Client: The target is a DUF3572 domain-containing protein from Alphaproteobacteria: MPNRRTPNTEESEIIALKALGFLAADPDRLERFLALTGMTPQAIRPLAADPMFLGGVLDHLLSDQTLLLVFAETAGLTPGGIEAARASLPGAANDF

The starting binder is a nanobody: EVQLVESGGGLVQAGGSLRLSCVASGITFDDFAMAWYRQPPGNERDWVATILFDIPQYADSVKGRFTVSRDNAKNTLYLQMNSLEPEDTATYYCWDVLNQIWGQGTLVTVSS

Predicted structure:
């Protein structure tokens, strides 16, 4: 049987939702994310099921190594696993 | 107007179980993030659990013992607490991320 190490789209969406929940669990982290994206919490809600937005949530983590490592530990993932999840969601850079 | 009201706290023996409820009014619950925090006597408020859609996450100190869930039809967030320890003694608060509001808190006391 093939040994799949790359998450499929559904698994990647779940990883990104965990990342969003991780940010939301800490008011300071959420406030930072909202400030950087120019959003309110109300604006996030309709986008939380949108794979394009979820890719952006992972981009936020991937741009901040300290935050990325804390999330990875909390979620039981590796940074490489998070990068793979980002790559499988829409809007990833150099996707052709 | 949005309000969150916690209930279900009380005195329980170590090893026991409690289920906390957090009822929202003035909004319809949806799939967005809600969380439980707790404040032990004389200490800062600590994160306990978060649920976003149906995806829970837990602080290490409660993993395997606590379960967060919600019933959007009843506008209620739950925290099932099993295998309670005296260190779980705290006032428990719910937090609604969308509206950025706290509930009033419900006291849980775990006696040894």
């Amino acid at each position: 049987m093939p040994n799949r190490r790359t998450p499929n789209t559904e698994e990647s969406e779940i990883i990104a939702l965990k990342a969003l929940g991780f940010l939301a669990a800490d008011p300071d982290r959420l406030e930072r994310f909202l400030a950087l994206t120019g959003m309110t919490p109300q604006a996030i809600r309709p986008l939380a099921a949108d794979p394009m937005f979820l890719g952006g949530v992972l981009d936020h983590l991937l741009s901040d190594q300290t935050l990325l490592l804390v999330f990875a530990e909390t979620a039981g993932l590796t940074p490489g696993g998070i990068e793979a999840a980002r790559a499988s969601l829409p809007g990833a850079a150099n996707d052709f | 107007e949005v309000q969150l009201v916690e209930s279900g706290g009380g005195l329980v023996q170590a090893g026991g179980s409690l289920r906390l409820s957090c009822v929202a009014s003035g909004i319809t619950f949806d799939d967005f993030a809600m969380a439980w925090y707790r404040q032990p006597p004389g200490n800062e408020r600590d994160w306990v659990a978060t649920i976003l859609f149906d995806i829970p996450q837990y602080a290490d100190s409660v993993k395997g013992r606590f379960t967060v869930s919600r019933d959007n039809a009843k506008n209620t967030l739950y925290l099932q607490m099993n295998s309670l320890e005296p260190e779980d003694t705290a006032t428990y608060y719910c937090w609604d991320v969308l509206n950025q509001i706290w509930g009033q808190g419900t006291l849980v006391t775990v006696s040894s």

Where do they meet?

Consultant: On a mostly helical surface of the target, with Leu17, Lys18, Leu20, Gly21, Ala24 and Ala25 along one stretch and Pro41, Gln42, Ile44, Arg45 and Ala48 along another. The nanobody's CDR2 lies against the first, its CDR1 reaches the second, and its CDR3 touches both. Numbering is sequential along each chain, with no antibody scheme. All structures and binding outcomes here are computed, not measured. Each round is compared with the reference, the best design so far.

Client: What comes of Asp30His, Asp31Pro and Phe32Tyr in CDR1, with Phe53Met in CDR2?

Consultant: The variant ranks far worse and has no reliable pose. In the reference, all three CDR1 residues meet target Arg45, Asp30 through a salt bridge and Asp31 only faintly, while Phe53 touches target Leu17 and Ala48. Removing both acids near an arginine may hurt, but the swaps can't be separated.

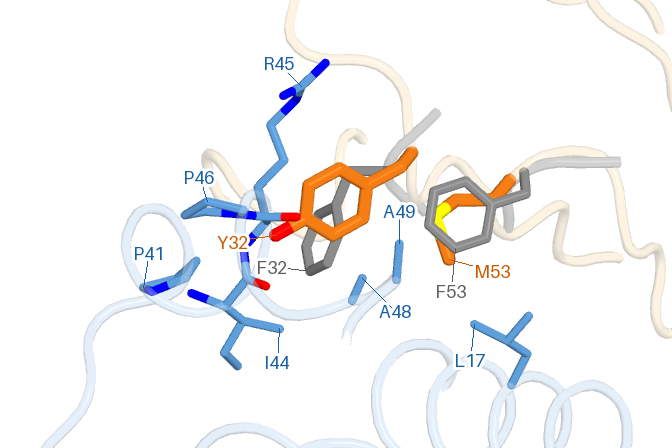
Phe53Met and Phe32Tyr overlaid on the reference pose near target Leu17, Ile44, Arg45 and Ala48, with old side chains gray, new ones orange and target residues blue. Here and below, any dashes link polar atoms that lie close in one sampled model; the text counts only contacts that most of the models share.

Client: And Phe32Leu alone?

Consultant: Predicted affinity falls sharply, and the binder's placement becomes uncertain. Phe32 rests against target Ile44 and Arg45. Leucine is also hydrophobic, so the ring's size or flat shape probably matters.

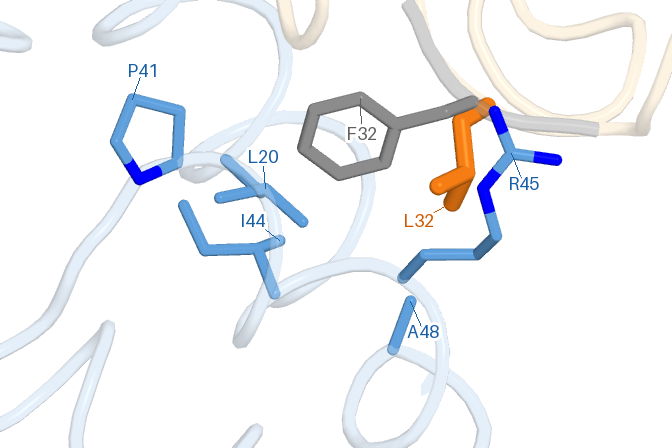
Phe32Leu with target Leu20, Ile44 and Arg45.

Client: Next are Leu52Asn, Ile55Phe and Gln57Asn in CDR2, plus Gln100Leu in CDR3.

Consultant: The calculation strongly disfavors them and settles on no pose. Leu52 covers target Leu17, Leu20 and Gly21, Ile55 meets Leu17 and Lys18, and Gln100 touches Pro41. Gln57 hydrogen-bonds to the target's Lys18 backbone, which a shorter asparagine might not reach.

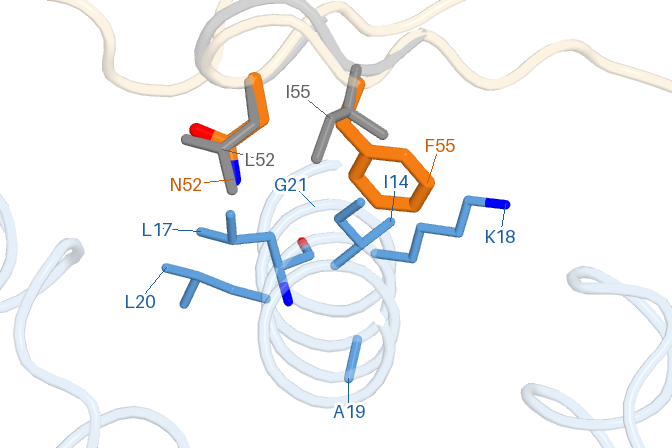
Leu52Asn and Ile55Phe overlaid on the reference pose beside target Leu17, Lys18 and Gly21.

Client: How about Asp30Glu, Ile55Gly and, in CDR3, Leu98Ile?

Consultant: Far worse in rank, with no trustworthy pose. Leu98 lies against target Pro41, Gln42 and Arg45. The swaps at 30 and 98 preserve chemical character, whereas glycine removes the side chain facing target Leu17 and Lys18, making it a plausible but unproven cause.

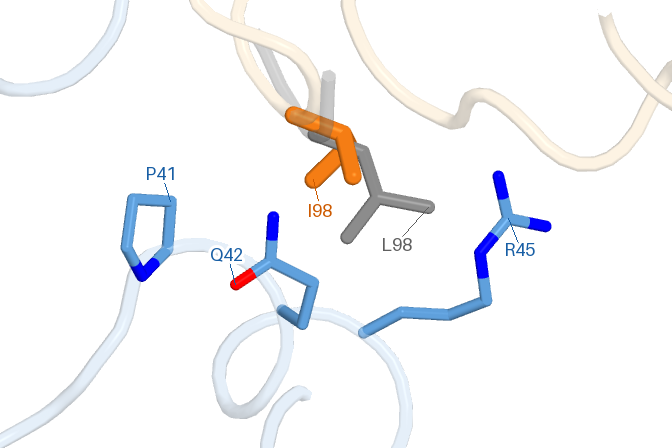
Leu98Ile with target Pro41, Gln42 and Arg45.

Client: What does Phe32Tyr do by itself?

Consultant: It sends predicted affinity steeply down and leaves the pose unresolved. Only a hydroxyl is added, so the space by target Ile44 and Arg45 may be too tight or too nonpolar for it. This swap could be enough to explain the opening round.

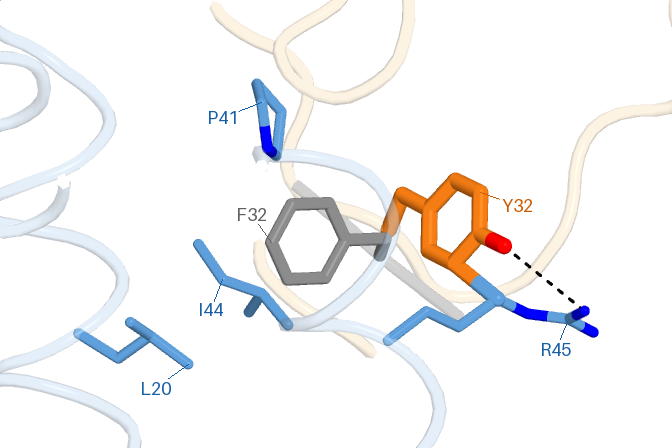
Phe32Tyr with target Leu20, Pro41, Ile44 and Arg45.

Client: And Val97Tyr, in CDR3?

Consultant: That ranks much worse, without a dependable pose. Val97 sits against target Ala24, and I infer that there is little room for a large ring so close to the helix.

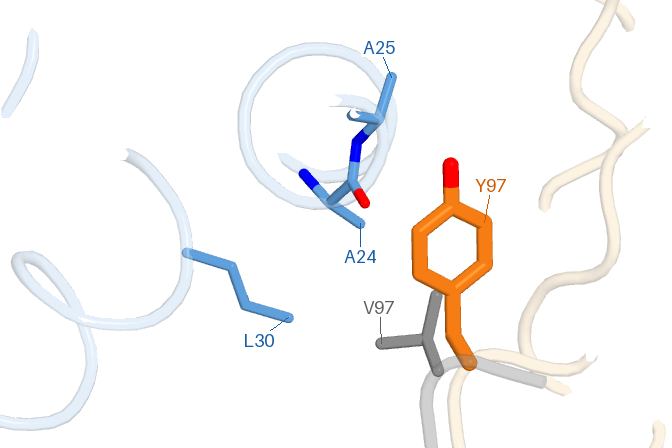
Val97Tyr with target Ala24, Ala25 and Leu30.

Client: What about Asp31Leu, Ile55Phe and Gln57Arg?

Consultant: The set is heavily disfavored, and no convincing pose emerges. Asp31 only grazes target Arg45, while Ile55 and Gln57 both contact target Lys18. An arginine near that lysine could be repelled, and phenylalanine might crowd the spot.

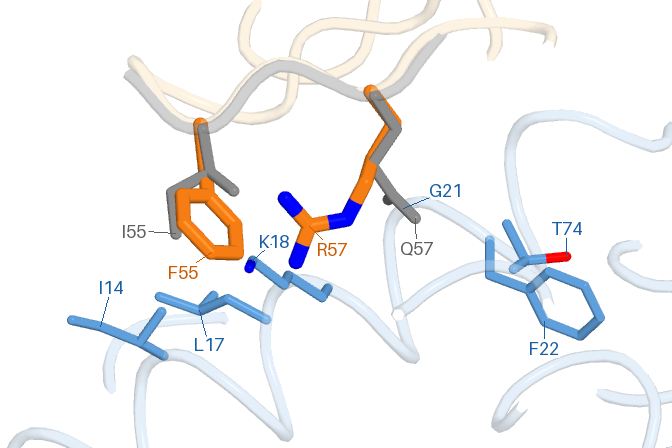
Gln57Arg and Ile55Phe overlaid on the reference pose near target Leu17, Lys18 and Thr74.

Client: Then Asp30Ser, Leu98Phe and Gln100Leu?

Consultant: Predicted affinity drops a long way, and the pose is again uncertain. Serine cannot keep Asp30's salt bridge to target Arg45, and both CDR3 residues touching target Pro41 change. Which matters is unclear.

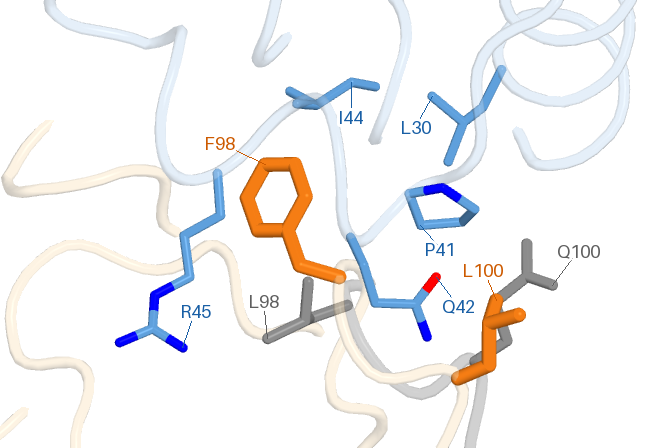
Leu98Phe and Gln100Leu with target Pro41, Gln42 and Arg45.

Client: How do Phe32Trp, Thr50Leu, Phe53Trp and Ile55Trp fare?

Consultant: They rank far worse, with no credible placement. Every side chain grows, including at CDR2's Thr50, which already touches target Ala25. Overcrowding is a reasonable guess.

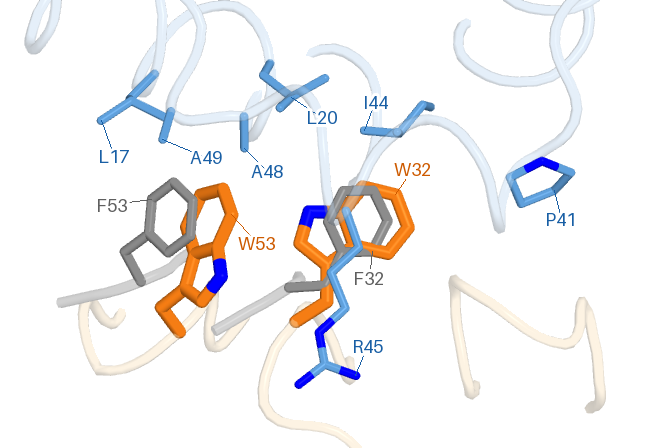
Phe32Trp and Phe53Trp with target Leu17, Ile44, Arg45 and Ala48.

Client: And Asp30Glu, Phe53Leu, Ile55Lys and Leu98Glu?

Consultant: Strongly disfavored by the calculation, which finds no clear pose. Charges replace two hydrophobic contacts, with Lys55 introduced near target Lys18, and the ring beside target Leu17 and Ala48 goes. Any of these could contribute. The starting design remains the reference.

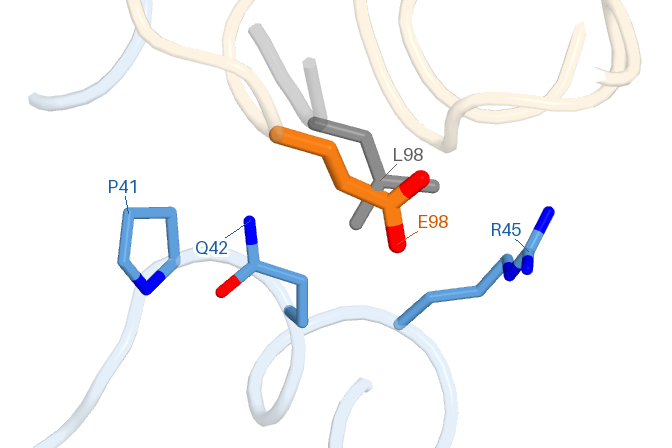
Leu98Glu with target Pro41, Gln42 and Arg45.

Client: What happens with Leu52Ile?

Consultant: Predicted affinity rises, and this becomes the reference. Ile52 touches the same target residues, Leu17, Leu20 and Gly21, while the binder's Phe53 gains contact with target Arg45. Branching nearer the backbone may seat the loop a little differently, helping the neighboring ring.

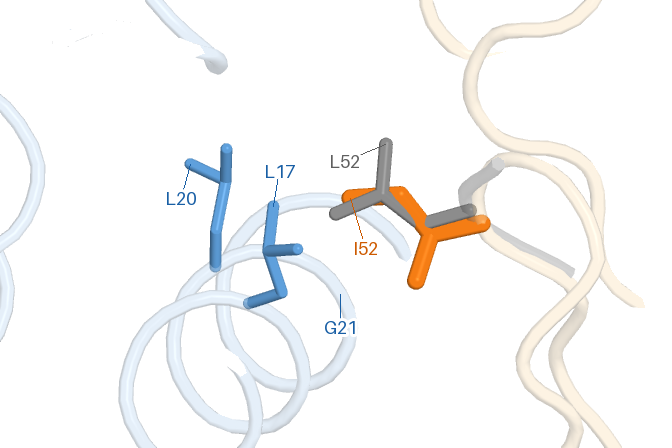
Leu52Ile with target Leu17, Leu20 and Gly21.

Client: From there, Ile52Asn, Val97Ala and Leu98Trp?

Consultant: The trio ranks better, and all three carry forward. Asn52 gives up contact with target Leu20 but hydrogen-bonds to the Leu17 backbone, still touching Gly21. Ala97 stays against target Ala24. Trp98 keeps the backbone hydrogen bond to target Gln42 and spreads over Pro41, Gln42 and Arg45. The binder's Phe32 trades target Leu20 and Arg45 for Ala24 and Pro41, and Gln100 moves from Pro41 to Leu30. No swap gets sole credit, but Asn52, part of a disfavored set earlier, evidently can fit.

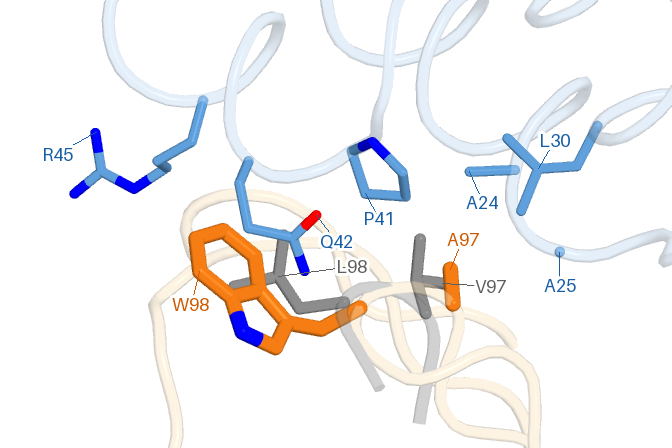
Leu98Trp and Val97Ala with target Ala24, Pro41, Gln42 and Arg45.

Client: How about Asn52Val, Trp98Glu and Gln100Leu?

Consultant: Predicted affinity falls. Val52 keeps target Gly21 but loses the hydrogen bond, and Leu100 leaves target Leu30 for Pro41. Glu98 loses Pro41 and forms a salt bridge with target Arg45, while the bridge that the binder's Asp31 makes to it in the reference disappears. The new acid may merely displace the old one.

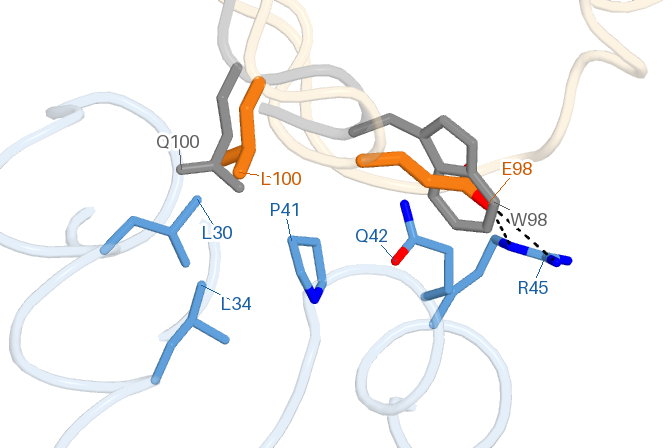
Trp98Glu and Gln100Leu with target Leu30, Pro41, Gln42 and Arg45.

Client: And Ile55Thr alone?

Consultant: It ranks worse. Ile55 lies against target Leu17 and Lys18, whereas the smaller, polar threonine only brushes Thr74. The pose shifts: binder Phe32 and Ala33 gain contact with target Gly21, and Asp30 and Asp31 lose their salt bridges to Arg45. Isoleucine's hydrophobic contact apparently helps position the whole binder.

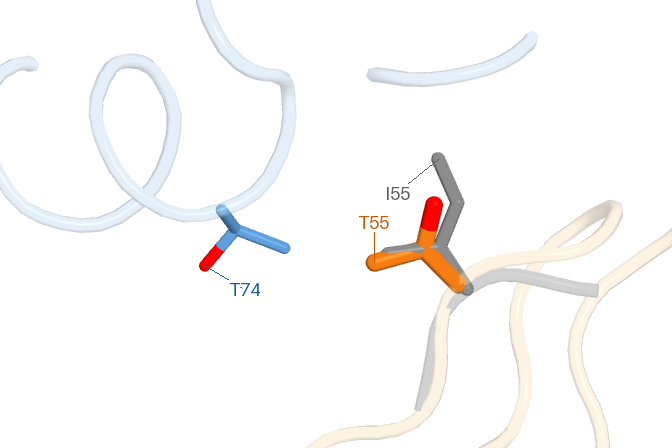
Ile55Thr near target Thr74, with the old binder overlaid on the new pose.

Client: What of Thr28Asp, in CDR1?

Consultant: The rank is essentially unchanged, so the reference stays. Neither residue makes lasting contact with the target, which probably explains it.

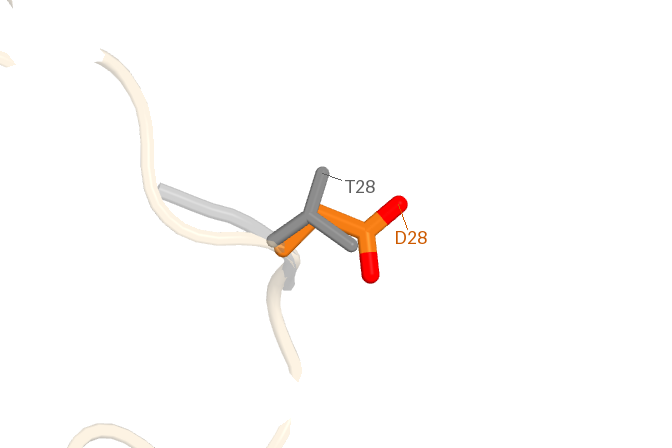
Thr28Asp, with no target residue near enough to draw.

Client: And Ala33Ser, in the same loop?

Consultant: Predicted affinity falls a great deal. Ala33 lightly touches target Gly21 and Ala24. Serine hydrogen-bonds to the Gly21 backbone and sits against Ala24, and binder Phe32 gains target Leu20, so the contacts don't explain the drop. Burying a hydroxyl may cost more than its bond returns.

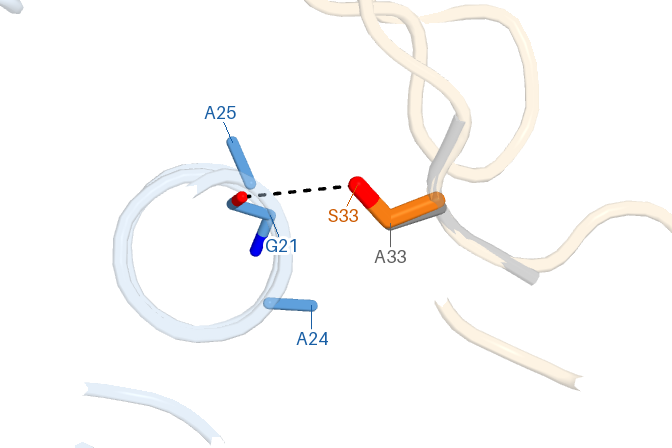
Ala33Ser with target Gly21, Ala24 and Ala25.

Client: Next, Asp31Asn, Asn52Gly, Phe53Leu and, in CDR3, Trp95Leu.

Consultant: These are strongly disfavored, with no believable pose. They remove Asp31's charge beside target Arg45, Asn52's bond to Leu17, and Phe53's ring against Leu17, Arg45 and Ala48. Trp95 hydrogen-bonds to the target's Ala24 backbone and touches Ala25 and Pro27, and leucine's side chain cannot donate such a bond. The losses may well add up.

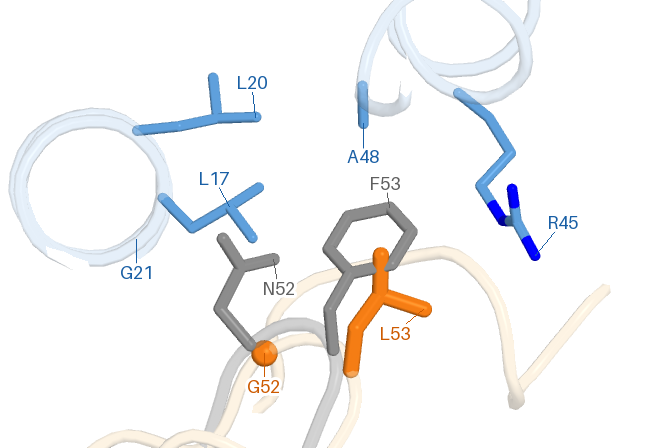
Phe53Leu and Asn52Gly overlaid on the reference pose near target Leu17, Gly21, Arg45 and Ala48.

Client: What about Asp31Gln, Thr50Tyr, Ile55Trp and Gln57Val?

Consultant: The design ranks far worse. Tyr50 adds target Phe22 to its contacts with Gly21 and Ala25, but Gln31 loses the Arg45 salt bridge and Trp55 keeps only Lys18. Val57 gives up the Lys18 backbone bond and touches Thr74. Binder Phe53 also leaves target Arg45 and Ala48, suggesting that the added bulk may push CDR2 out of place.

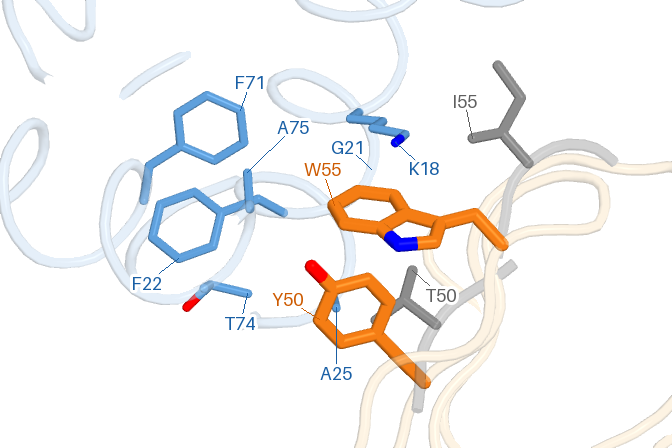
Ile55Trp and Thr50Tyr with target Lys18, Gly21, Phe22 and Ala25.

Client: And Thr28Asp, Asp30Asn, Trp98Ile and Gln100Arg?

Consultant: The calculation favors this set, making it the reference. Arg100 keeps target Leu30 and adds Leu34 and Pro41, plausibly using its long hydrocarbon stem. Ile98 retains tryptophan's contacts and backbone bond. Asn30 still touches target Arg45, though without a salt bridge, and binder Phe32 regains target Leu20 and Arg45 while leaving Pro41. Asp28 makes no steady contact and was neutral alone, so the gain probably lies among the other three.

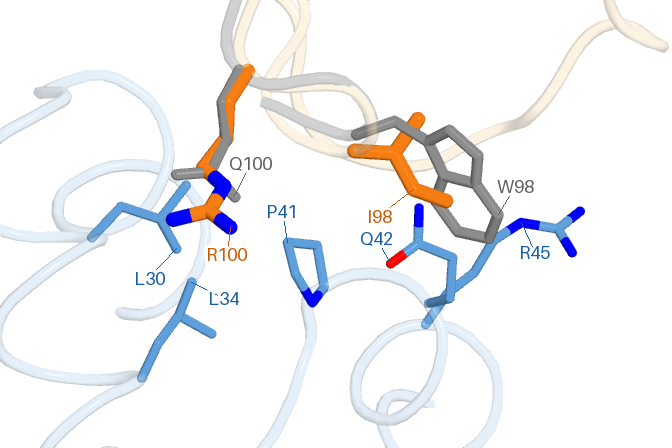
Trp98Ile and Gln100Arg with target Leu30, Leu34, Pro41, Gln42 and Arg45.

Client: Which design is best overall?

Consultant: That one. It ranks far better than the start, has a confidently predicted interface, and carries Thr28Asp, Asp30Asn, Leu52Asn, Val97Ala, Leu98Ile and Gln100Arg.

Its sequence is: EVQLVESGGGLVQAGGSLRLSCVASGIDFNDFAMAWYRQPPGNERDWVATINFDIPQYADSVKGRFTVSRDNAKNTLYLQMNSLEPEDTATYYCWDAINRIWGQGTLVTVSS

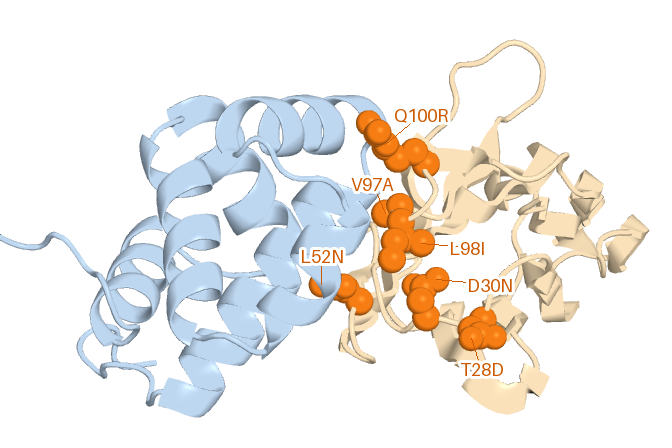
The final complex, with the target pale blue, the binder pale orange and side chains that differ from the start as orange spheres.

Client: So what does this target want from a binder?

Consultant: The predictions favor close hydrophobic contact, supported by hydrogen bonds to the target's backbone. Single swaps give the firmest lessons: keep the binder's Phe32 against target Leu20, Ala24, Ile44 and Arg45, Ile55 against Leu17 and Lys18, and alanine at 33. Position 97, facing target Ala24, appears to need a small side chain.

The best design also suggests keeping binder Tyr37, Asn52, Gln57 and Trp95, which bond to the backbone of target Ala25, Leu17, Lys18 and Ala24 respectively, though isoleucine also suits 52. Around target Arg45 it uses Phe53's ring and Asp31's charge, with no need for an acid at 30. Leucine, tryptophan and isoleucine at 98 all fit beside target Pro41 and Gln42, and a long side chain at 100 can reach Leu30 and Leu34.

The predictions argue against leucine or tyrosine at 32, serine at 33, threonine at 55 and tyrosine at 97. Less certainly, since these come only in combinations, they disfavor extra bulk at 50 and 55 and positive charge near target Lys18.